Side-chain requirements of a minibinder against a Planctomycetia helix-turn-helix domain protein

The target was a helix-turn-helix domain protein from Planctomycetia, possibly a single domain of a longer chain. Its site combined aromatic and aliphatic residues on helices and strands with several arginines.

Target sequence: MQNQARSNVLLVNAREAATMLAVSPRKLWAMTFEETPSLPYVRCGRLVRYSPNDLRRWIDVQRKGGDNDE

Starting sequence of the 83-residue helical minibinder: SEEEEALVEEVWSMLKEFKDLNGEIFELEDKAEIRRKLAEAQRRKRAIRKLIRQVESEEKKAELLAMFEPLVAFLNSLVEENQ

In silico complex, binder last:
């Protein structure tokens, strides 16, 4: 019997975020630091993490909005 | 000043290379190569920070730091992941 991860995980690391988005590590990195609008991240002390909820909102903005405030 | 502009341009170039190195490390799988590249990234981080401190314009310094600090945080995450 397989246990499924709970959807209430609050933060994930960059490698986990890449898996969730079905992109390569290289693409995840580019989405965060090279592309616009950038993939949002969270500063967790000295570290970078990603919020699954923020990732979902980022996707919704790309899908639903034709224009951003700029 | 022309000297400050040259310094700022040099820092932007170093930041681009530092950014690219972080992305390269994130993609690597060989542990020995990762450790060597992490050590290189730490050296580049220190060099960049030293030059940013020399920038006189607070506006330009803030712009450089806005790019630099997230990359340092990502580097720290790479270090953590590869302990």
């Amino acid at each position: 019997m397989q246990n499924q991860a709970r959807s209430n995980v609050l933060l994930v690391n960059a490698r986990e975020a890449a898996t969730m988005l079905a992109v390569s590590p290289r693409k995840l990195w580019a989405m965060t630091f090279e592309e616009t609008p950038s993939l949002p991240y969270v500063r967790c002390g000295r570290l970078v993490r990603y919020s699954p909820n923020d990732l979902r909102r980022w996707i919704d903005v790309q899908r639903k909005g034709g224009d951003n405030d700029e | 000043s022309e000297e400050e502009e040259a310094l700022v341009e040099e820092v932007w170039s170093m930041l681009k290379e530092f950014k690219d190195l972080n992305g390269e490390i994130f993609e690597l799988e060989d542990k020995a190569e990762i450790r060597r590249k992490l050590a290189e990234a730490q050296r580049r981080k220190r060099a960049i920070r030293k030059l940013i401190r020399q920038v006189e314009s607070e506006e330009k310094k803030a712009e450089l730091l806005a790019m630099f600090e997230p990359l340092v945080a990502f580097l720290n995450s790479l270090v953590e992941e590869n302990q």

Initially, the binder's first helix placed Phe26 against target Ala14, Arg15, Pro25 and Leu28. Its third helix set Phe74 against target Ala14, Trp29, Phe33 and Val48, while binder Glu80 and Glu81 formed salt bridges with target Arg49 and Arg15, respectively. All structures and binding effects described here were computed, not measured. Each trial mutated the current lead, beginning with the starting design.

1. With binder phenylalanine 26 changed to methionine, binding was expected to stay about level with the current lead. Met26 kept target Pro25 and reached Trp29, but left Ala14, Arg15 and Leu28, and binder Glu81 lost its salt bridge. New contacts, including a hydrogen bond from binder Lys19 to the backbone of target Phe33, may have compensated. The mutation was not kept.

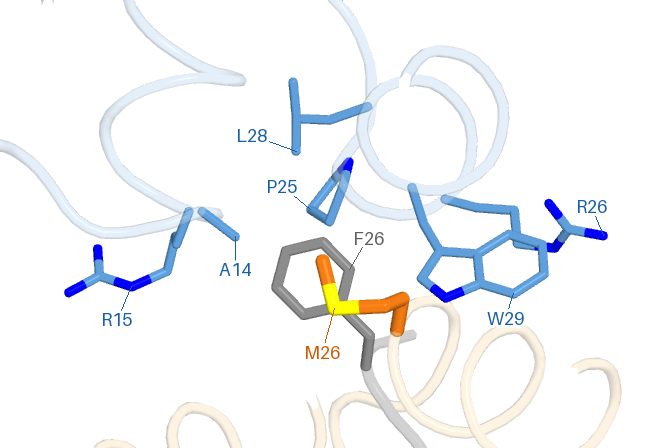
Phenylalanine 26 to methionine, with the old side chain in gray, the new in orange, and target residues including Pro25 and Trp29 in blue. Here and below, any dashes link polar atoms that lie close in one sampled model; the text goes by what most predictions agree on, which may be fewer bonds.

2. The predicted outcome of leucine 71 to glutamate with phenylalanine 74 to tryptophan was a large loss of binding. Both original residues, on the binder's third helix, had rested against target Phe33, and the variant could not be placed reliably. A charge beside an aromatic surface or an oversized ring could have been responsible, and both were discarded.

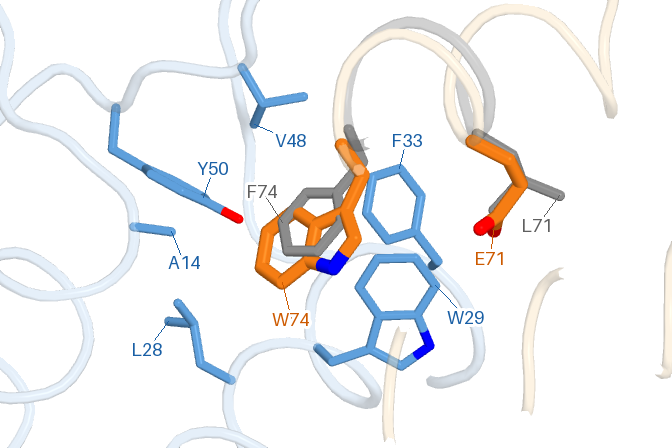
Leucine 71 to glutamate and phenylalanine 74 to tryptophan, near target Trp29, Phe33 and Val48.

3. The variant combining lysine 19 to proline and glutamate 69 to aspartate was modelled to bind far less strongly than the current lead. Binder Lys19 had lain against target Trp29, whereas binder Glu69 had only grazed target Arg43. No dependable binding arrangement emerged, and the pair was dropped. Proline may have distorted the first helix, although its effect was not isolated.

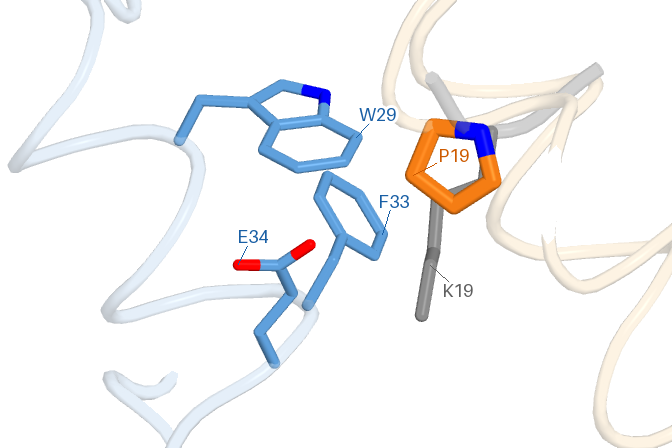
Lysine 19 to proline, overlaid on the earlier pose, with target Trp29, Phe33 and Glu34.

4. Glutamate 80 to aspartate weakened the predicted interaction. From the third helix, Glu80 had lain along target Leu47 and paired with Arg49, but Asp80 scarcely reached either. Since the charge was unchanged, the loss probably reflected the shorter side chain. Glutamate was retained.

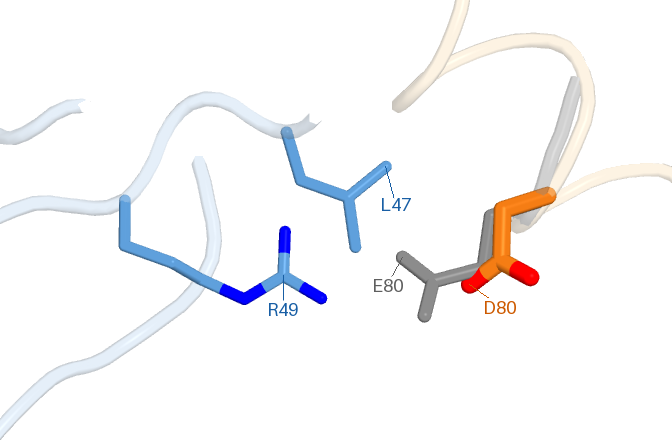
Glutamate 80 to aspartate, beside target Leu47 and Arg49.

5. Once glycine 23 was changed to arginine, binding was expected to increase. Glycine, on the first helix, had hardly met target Trp29, whereas arginine lay against it, as binder Asn22 now did too. Better coverage of the indole, perhaps with greater helix stability, apparently outweighed the nearby positive charge of target Arg26. An unfavorable approach between binder Asp20 and target Glu34 also disappeared. This variant became the current lead.

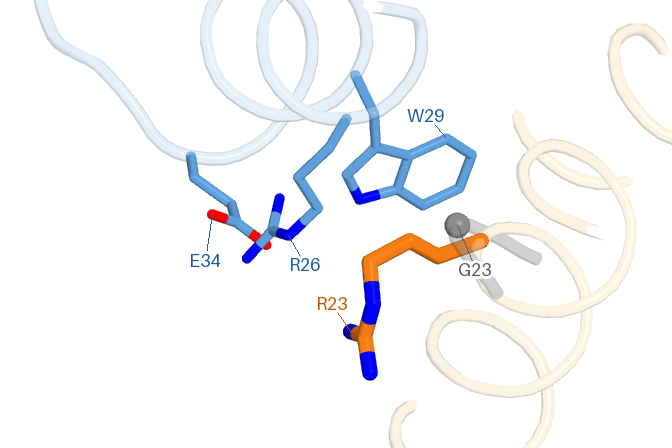
Glycine 23 to arginine, with target Arg26, Trp29 and Glu34.

6. The computed result of asparagine 22 to valine with asparagine 82 to histidine was a gain in binding. Binder Val22 kept the contact with target Trp29, offering a nonpolar surface that plausibly suited the ring better than an amide. Near the binder's C terminus, His82 brushed target Arg15, where asparagine had made no lasting contact. Neither mutation was tested alone, and both joined Arg23 in the current lead.

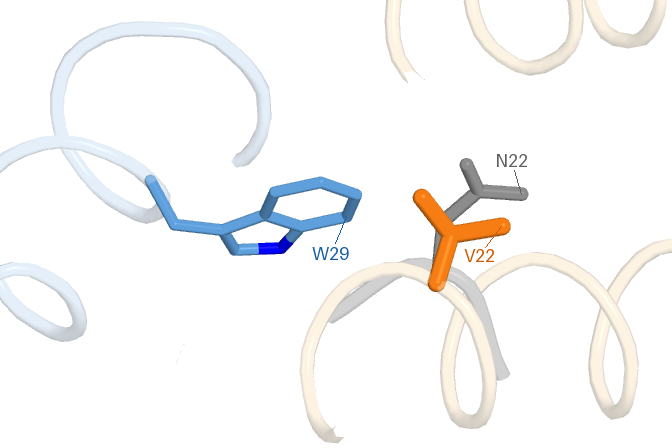
Asparagine 22 to valine, beside target Trp29.

7. The variant carrying leucine 38 to isoleucine and glutamate 69 to glycine was predicted to bind about as strongly as the current lead. Binder position 38, on the second helix, had no persistent target contact in either form, and position 69 continued merely to skim target Arg43. Their marginal roles probably explained the tolerance. Neither mutation was adopted.

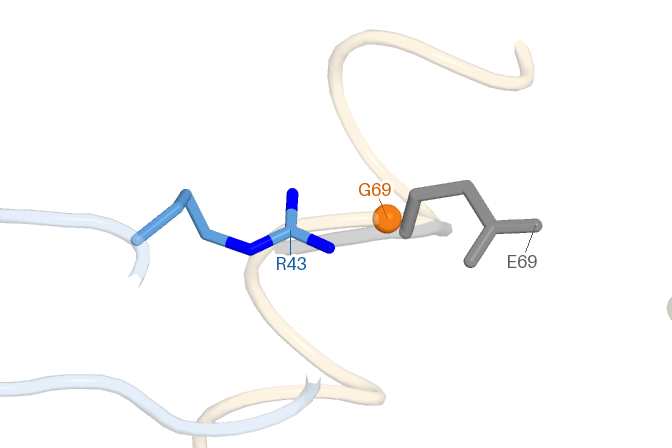
Glutamate 69 to glycine, near target Arg43.

8. Glutamate 27 to arginine, together with glutamate 81 to aspartate, greatly weakened the modelled interaction. In the current lead, these glutamates formed salt bridges with target Arg26 and Arg15, respectively. Binder Arg27 made no stable contact, and Asp81 settled against target Asn13. Binder Glu80 also lost its bridge to target Arg49. A new pairing of binder Arg23 with target Glu34 seemingly could not offset these losses, and the variant was rejected.

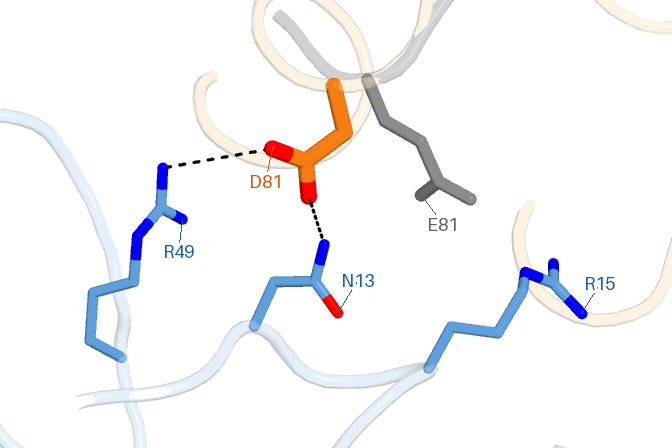
Glutamate 81 to aspartate, with target Asn13, Arg15 and Arg49.

9. With phenylalanine 74 changed to valine, binding was expected to fall sharply. The ring had spanned target Ala14, Trp29, Phe33 and Val48, and without it the binder had no well-defined placement. Valine is hydrophobic but short and branched, so this single mutation suggested that the patch needed the reach and shape of the ring. Phe74 stayed.

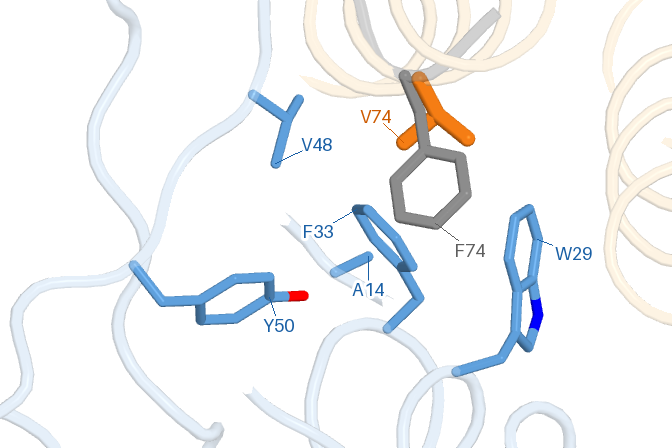
Phenylalanine 74 to valine, among target Ala14, Trp29, Phe33 and Val48.

10. The predicted outcome of phenylalanine 26 to methionine with phenylalanine 74 to tryptophan was a severe loss of binding. Both binder rings had touched target Ala14 and Trp29, and replacing them left no reliable model of the complex. The pair was discarded. Tryptophan may have been too bulky, but, as in trial 2, a second mutation obscured its contribution.

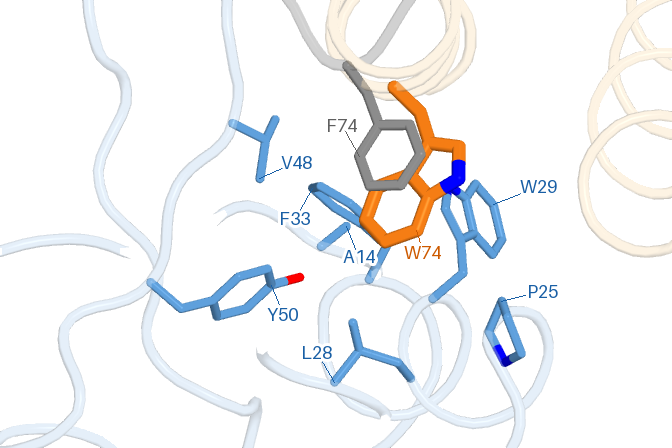
Phenylalanine 74 to tryptophan, among target Ala14, Trp29, Phe33 and Val48.

11. Phenylalanine 26 to methionine alone gave a variant computed to bind far less strongly than the current lead. Phe26 had by now touched target Ala14, Arg15, Pro25, Leu28 and Trp29, with a backbone hydrogen bond to Arg15. Methionine retained only Pro25, although binder Arg23 gained a salt bridge to target Glu34. The mutation was rejected. Its neutrality in trial 1, where it had picked up target Trp29, suggested that its cost depended on the surrounding binder sequence.

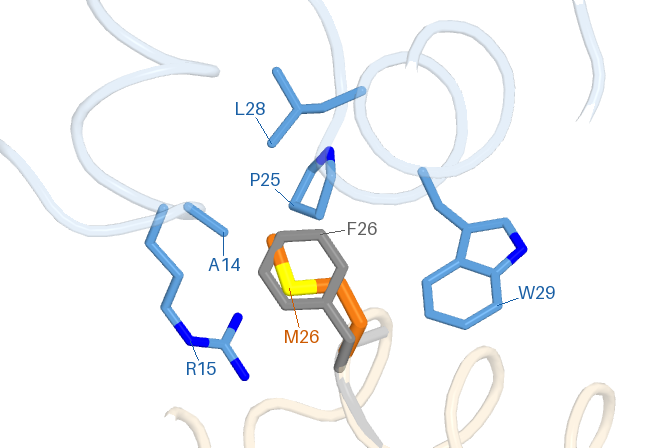
Phenylalanine 26 to methionine, with target Ala14, Arg15, Pro25, Leu28 and Trp29.

12. Glutamate 80 to phenylalanine and glutamate 81 to phenylalanine together weakened the predicted interaction. The new rings rested on target Leu47 and Arg15, respectively, but the salt bridges to Arg49 and Arg15 were gone. Nonpolar contact appeared to be an inadequate substitute for charge pairing here, and both glutamates were kept.

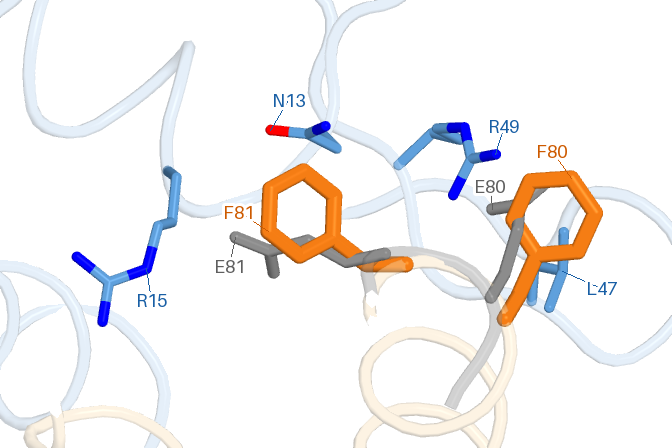
Glutamates 80 and 81 to phenylalanine, near target Arg15, Leu47 and Arg49.

13. Once arginine 23 to phenylalanine was combined with phenylalanine 26 to methionine, binding was expected to decrease markedly. Binder Phe23 still met target Arg26 and Trp29, without the charge repulsion, but Met26 lacked the contacts with target Leu28 and Trp29. Binder Val22 and Glu27 also parted from target Trp29 and Arg26, respectively. These losses apparently outweighed new salt bridges from binder Lys19 and Asp20, and the pair was set aside.

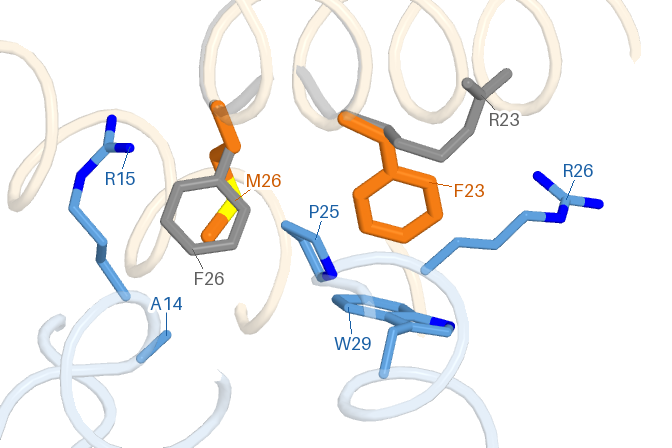
Arginine 23 to phenylalanine and phenylalanine 26 to methionine, with the old binder overlaid on the new pose near target Pro25, Arg26 and Trp29.

14. The modelled result of arginine 23 to valine with phenylalanine 26 to tyrosine was a large loss of binding. Binder Val23 kept target Arg26, while Tyr26 kept target Ala14, Arg15 and Pro25 but not Leu28. Binder positions 22, 23 and 26 all ceased to cover target Trp29. Either the shorter valine or the added hydroxyl could have disturbed the fit, and neither was carried forward.

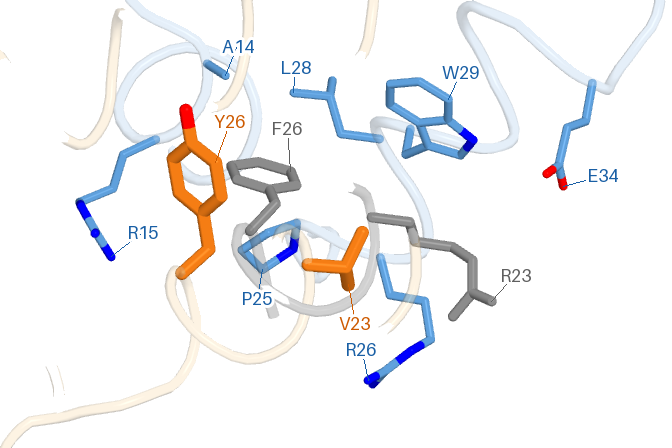
Arginine 23 to valine and phenylalanine 26 to tyrosine, near target Pro25, Arg26, Leu28 and Trp29.

15. The leucine 64 to glutamine variant was predicted to bind about as strongly as the current lead. Neither residue engaged the target consistently from this part of the third helix, which probably explained why the added polarity mattered little. The lead was unchanged.

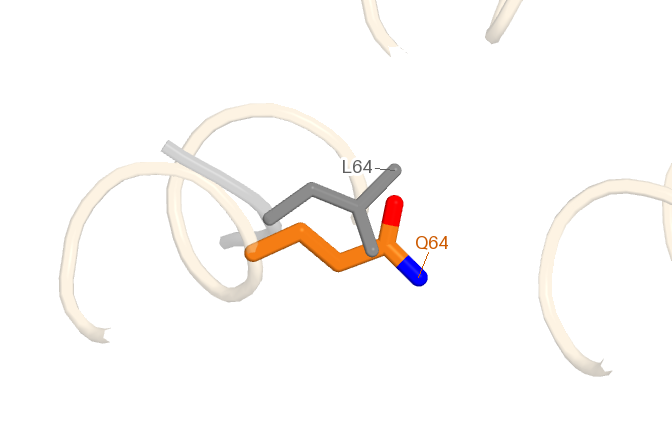
Leucine 64 to glutamine, with no target residue near enough to be drawn.

16. Valine 22 to glutamine with arginine 23 to glycine greatly weakened the computed interaction. Both binder positions went from close contact with target Trp29 to a glancing touch, and binder Leu71 lost that ring too. Binder Asp20 again approached the like charge of target Glu34. The rejected pair thus supported the inference from trial 5 that covering the indole mattered.

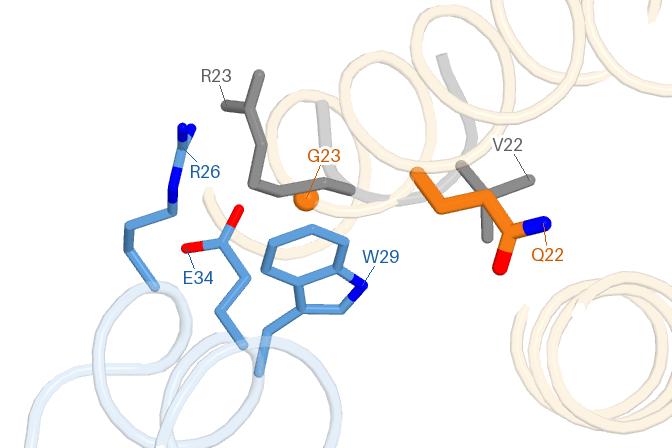
Valine 22 to glutamine and arginine 23 to glycine, with target Arg26, Trp29 and Glu34.

17. With arginine 23 changed to glutamine, binding was expected to remain roughly level. Gln23 lay against target Trp29, hydrogen-bonded to it and removed the repulsion with target Arg26, although binder Glu27 lost its salt bridge to that arginine. A positive charge therefore seemed unnecessary at position 23. The current lead nevertheless kept Arg23.

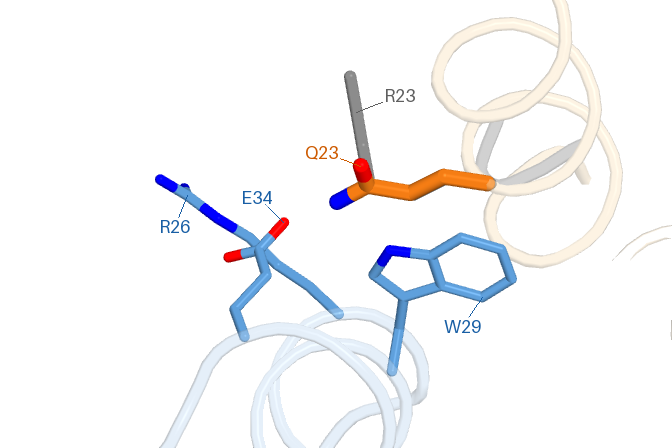
Arginine 23 to glutamine, beside target Arg26, Trp29 and Glu34.

18. The predicted outcome of phenylalanine 26 to leucine was a large loss of binding. Leucine touched target Pro25, Arg26 and Trp29, but gave up Ala14, Arg15 and Leu28 along with the backbone hydrogen bond. The smaller side chain apparently could not span this surface, and a new bridge from binder Arg23 to target Glu34 did not rescue it. Phe26 was retained.

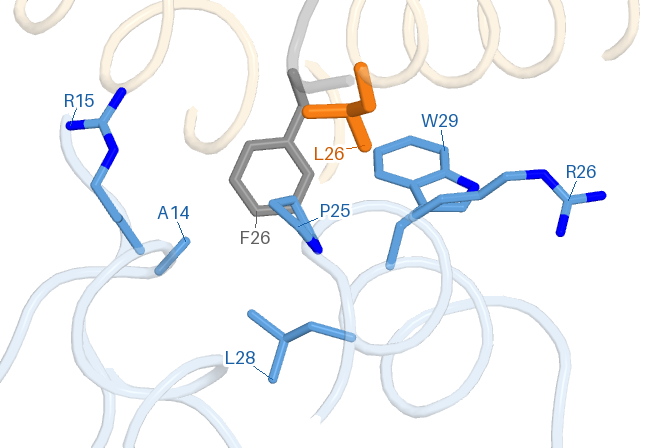
Phenylalanine 26 to leucine, among target Ala14, Arg15, Pro25, Leu28 and Trp29.

The best design overall came from trial 6 and carried asparagine 22 to valine, glycine 23 to arginine and asparagine 82 to histidine. It was predicted to bind far better than the starting design, through a confidently modelled interface.

Final sequence: SEEEEALVEEVWSMLKEFKDLVREIFELEDKAEIRRKLAEAQRRKRAIRKLIRQVESEEKKAELLAMFEPLVAFLNSLVEEHQ

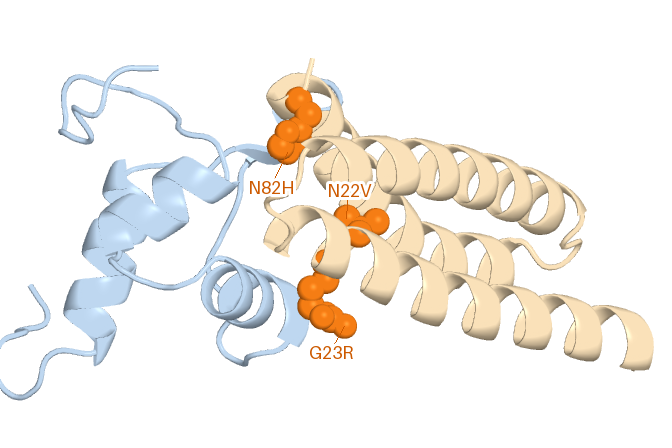
The final complex, with the target in pale blue, the binder in pale orange and the mutated side chains as orange spheres.

Taken together, the predictions favored phenylalanine at binder positions 26 and 74, spanning the hydrophobic surface around target Ala14 and Trp29. They also favored surrounding that tryptophan with binder Lys19, Val22, Leu71 and a long side chain at position 23, either arginine or glutamine. Binder glutamates 27, 80 and 81 complemented target Arg26, Arg49 and Arg15, respectively, with the clearest evidence at position 80. Binder Asn76 and Ser77 hydrogen-bonded to the target backbone at Arg46 and Val48, but were never varied.

The predictions argued against methionine or leucine at binder position 26 in the final sequence, valine at 74, glycine at 23 and aspartate at 80. Tryptophan at 74, tyrosine at 26, proline at 19, glutamate at 71 and replacement of the glutamates at 27 and 81 also appeared best avoided, although each was examined only alongside another mutation.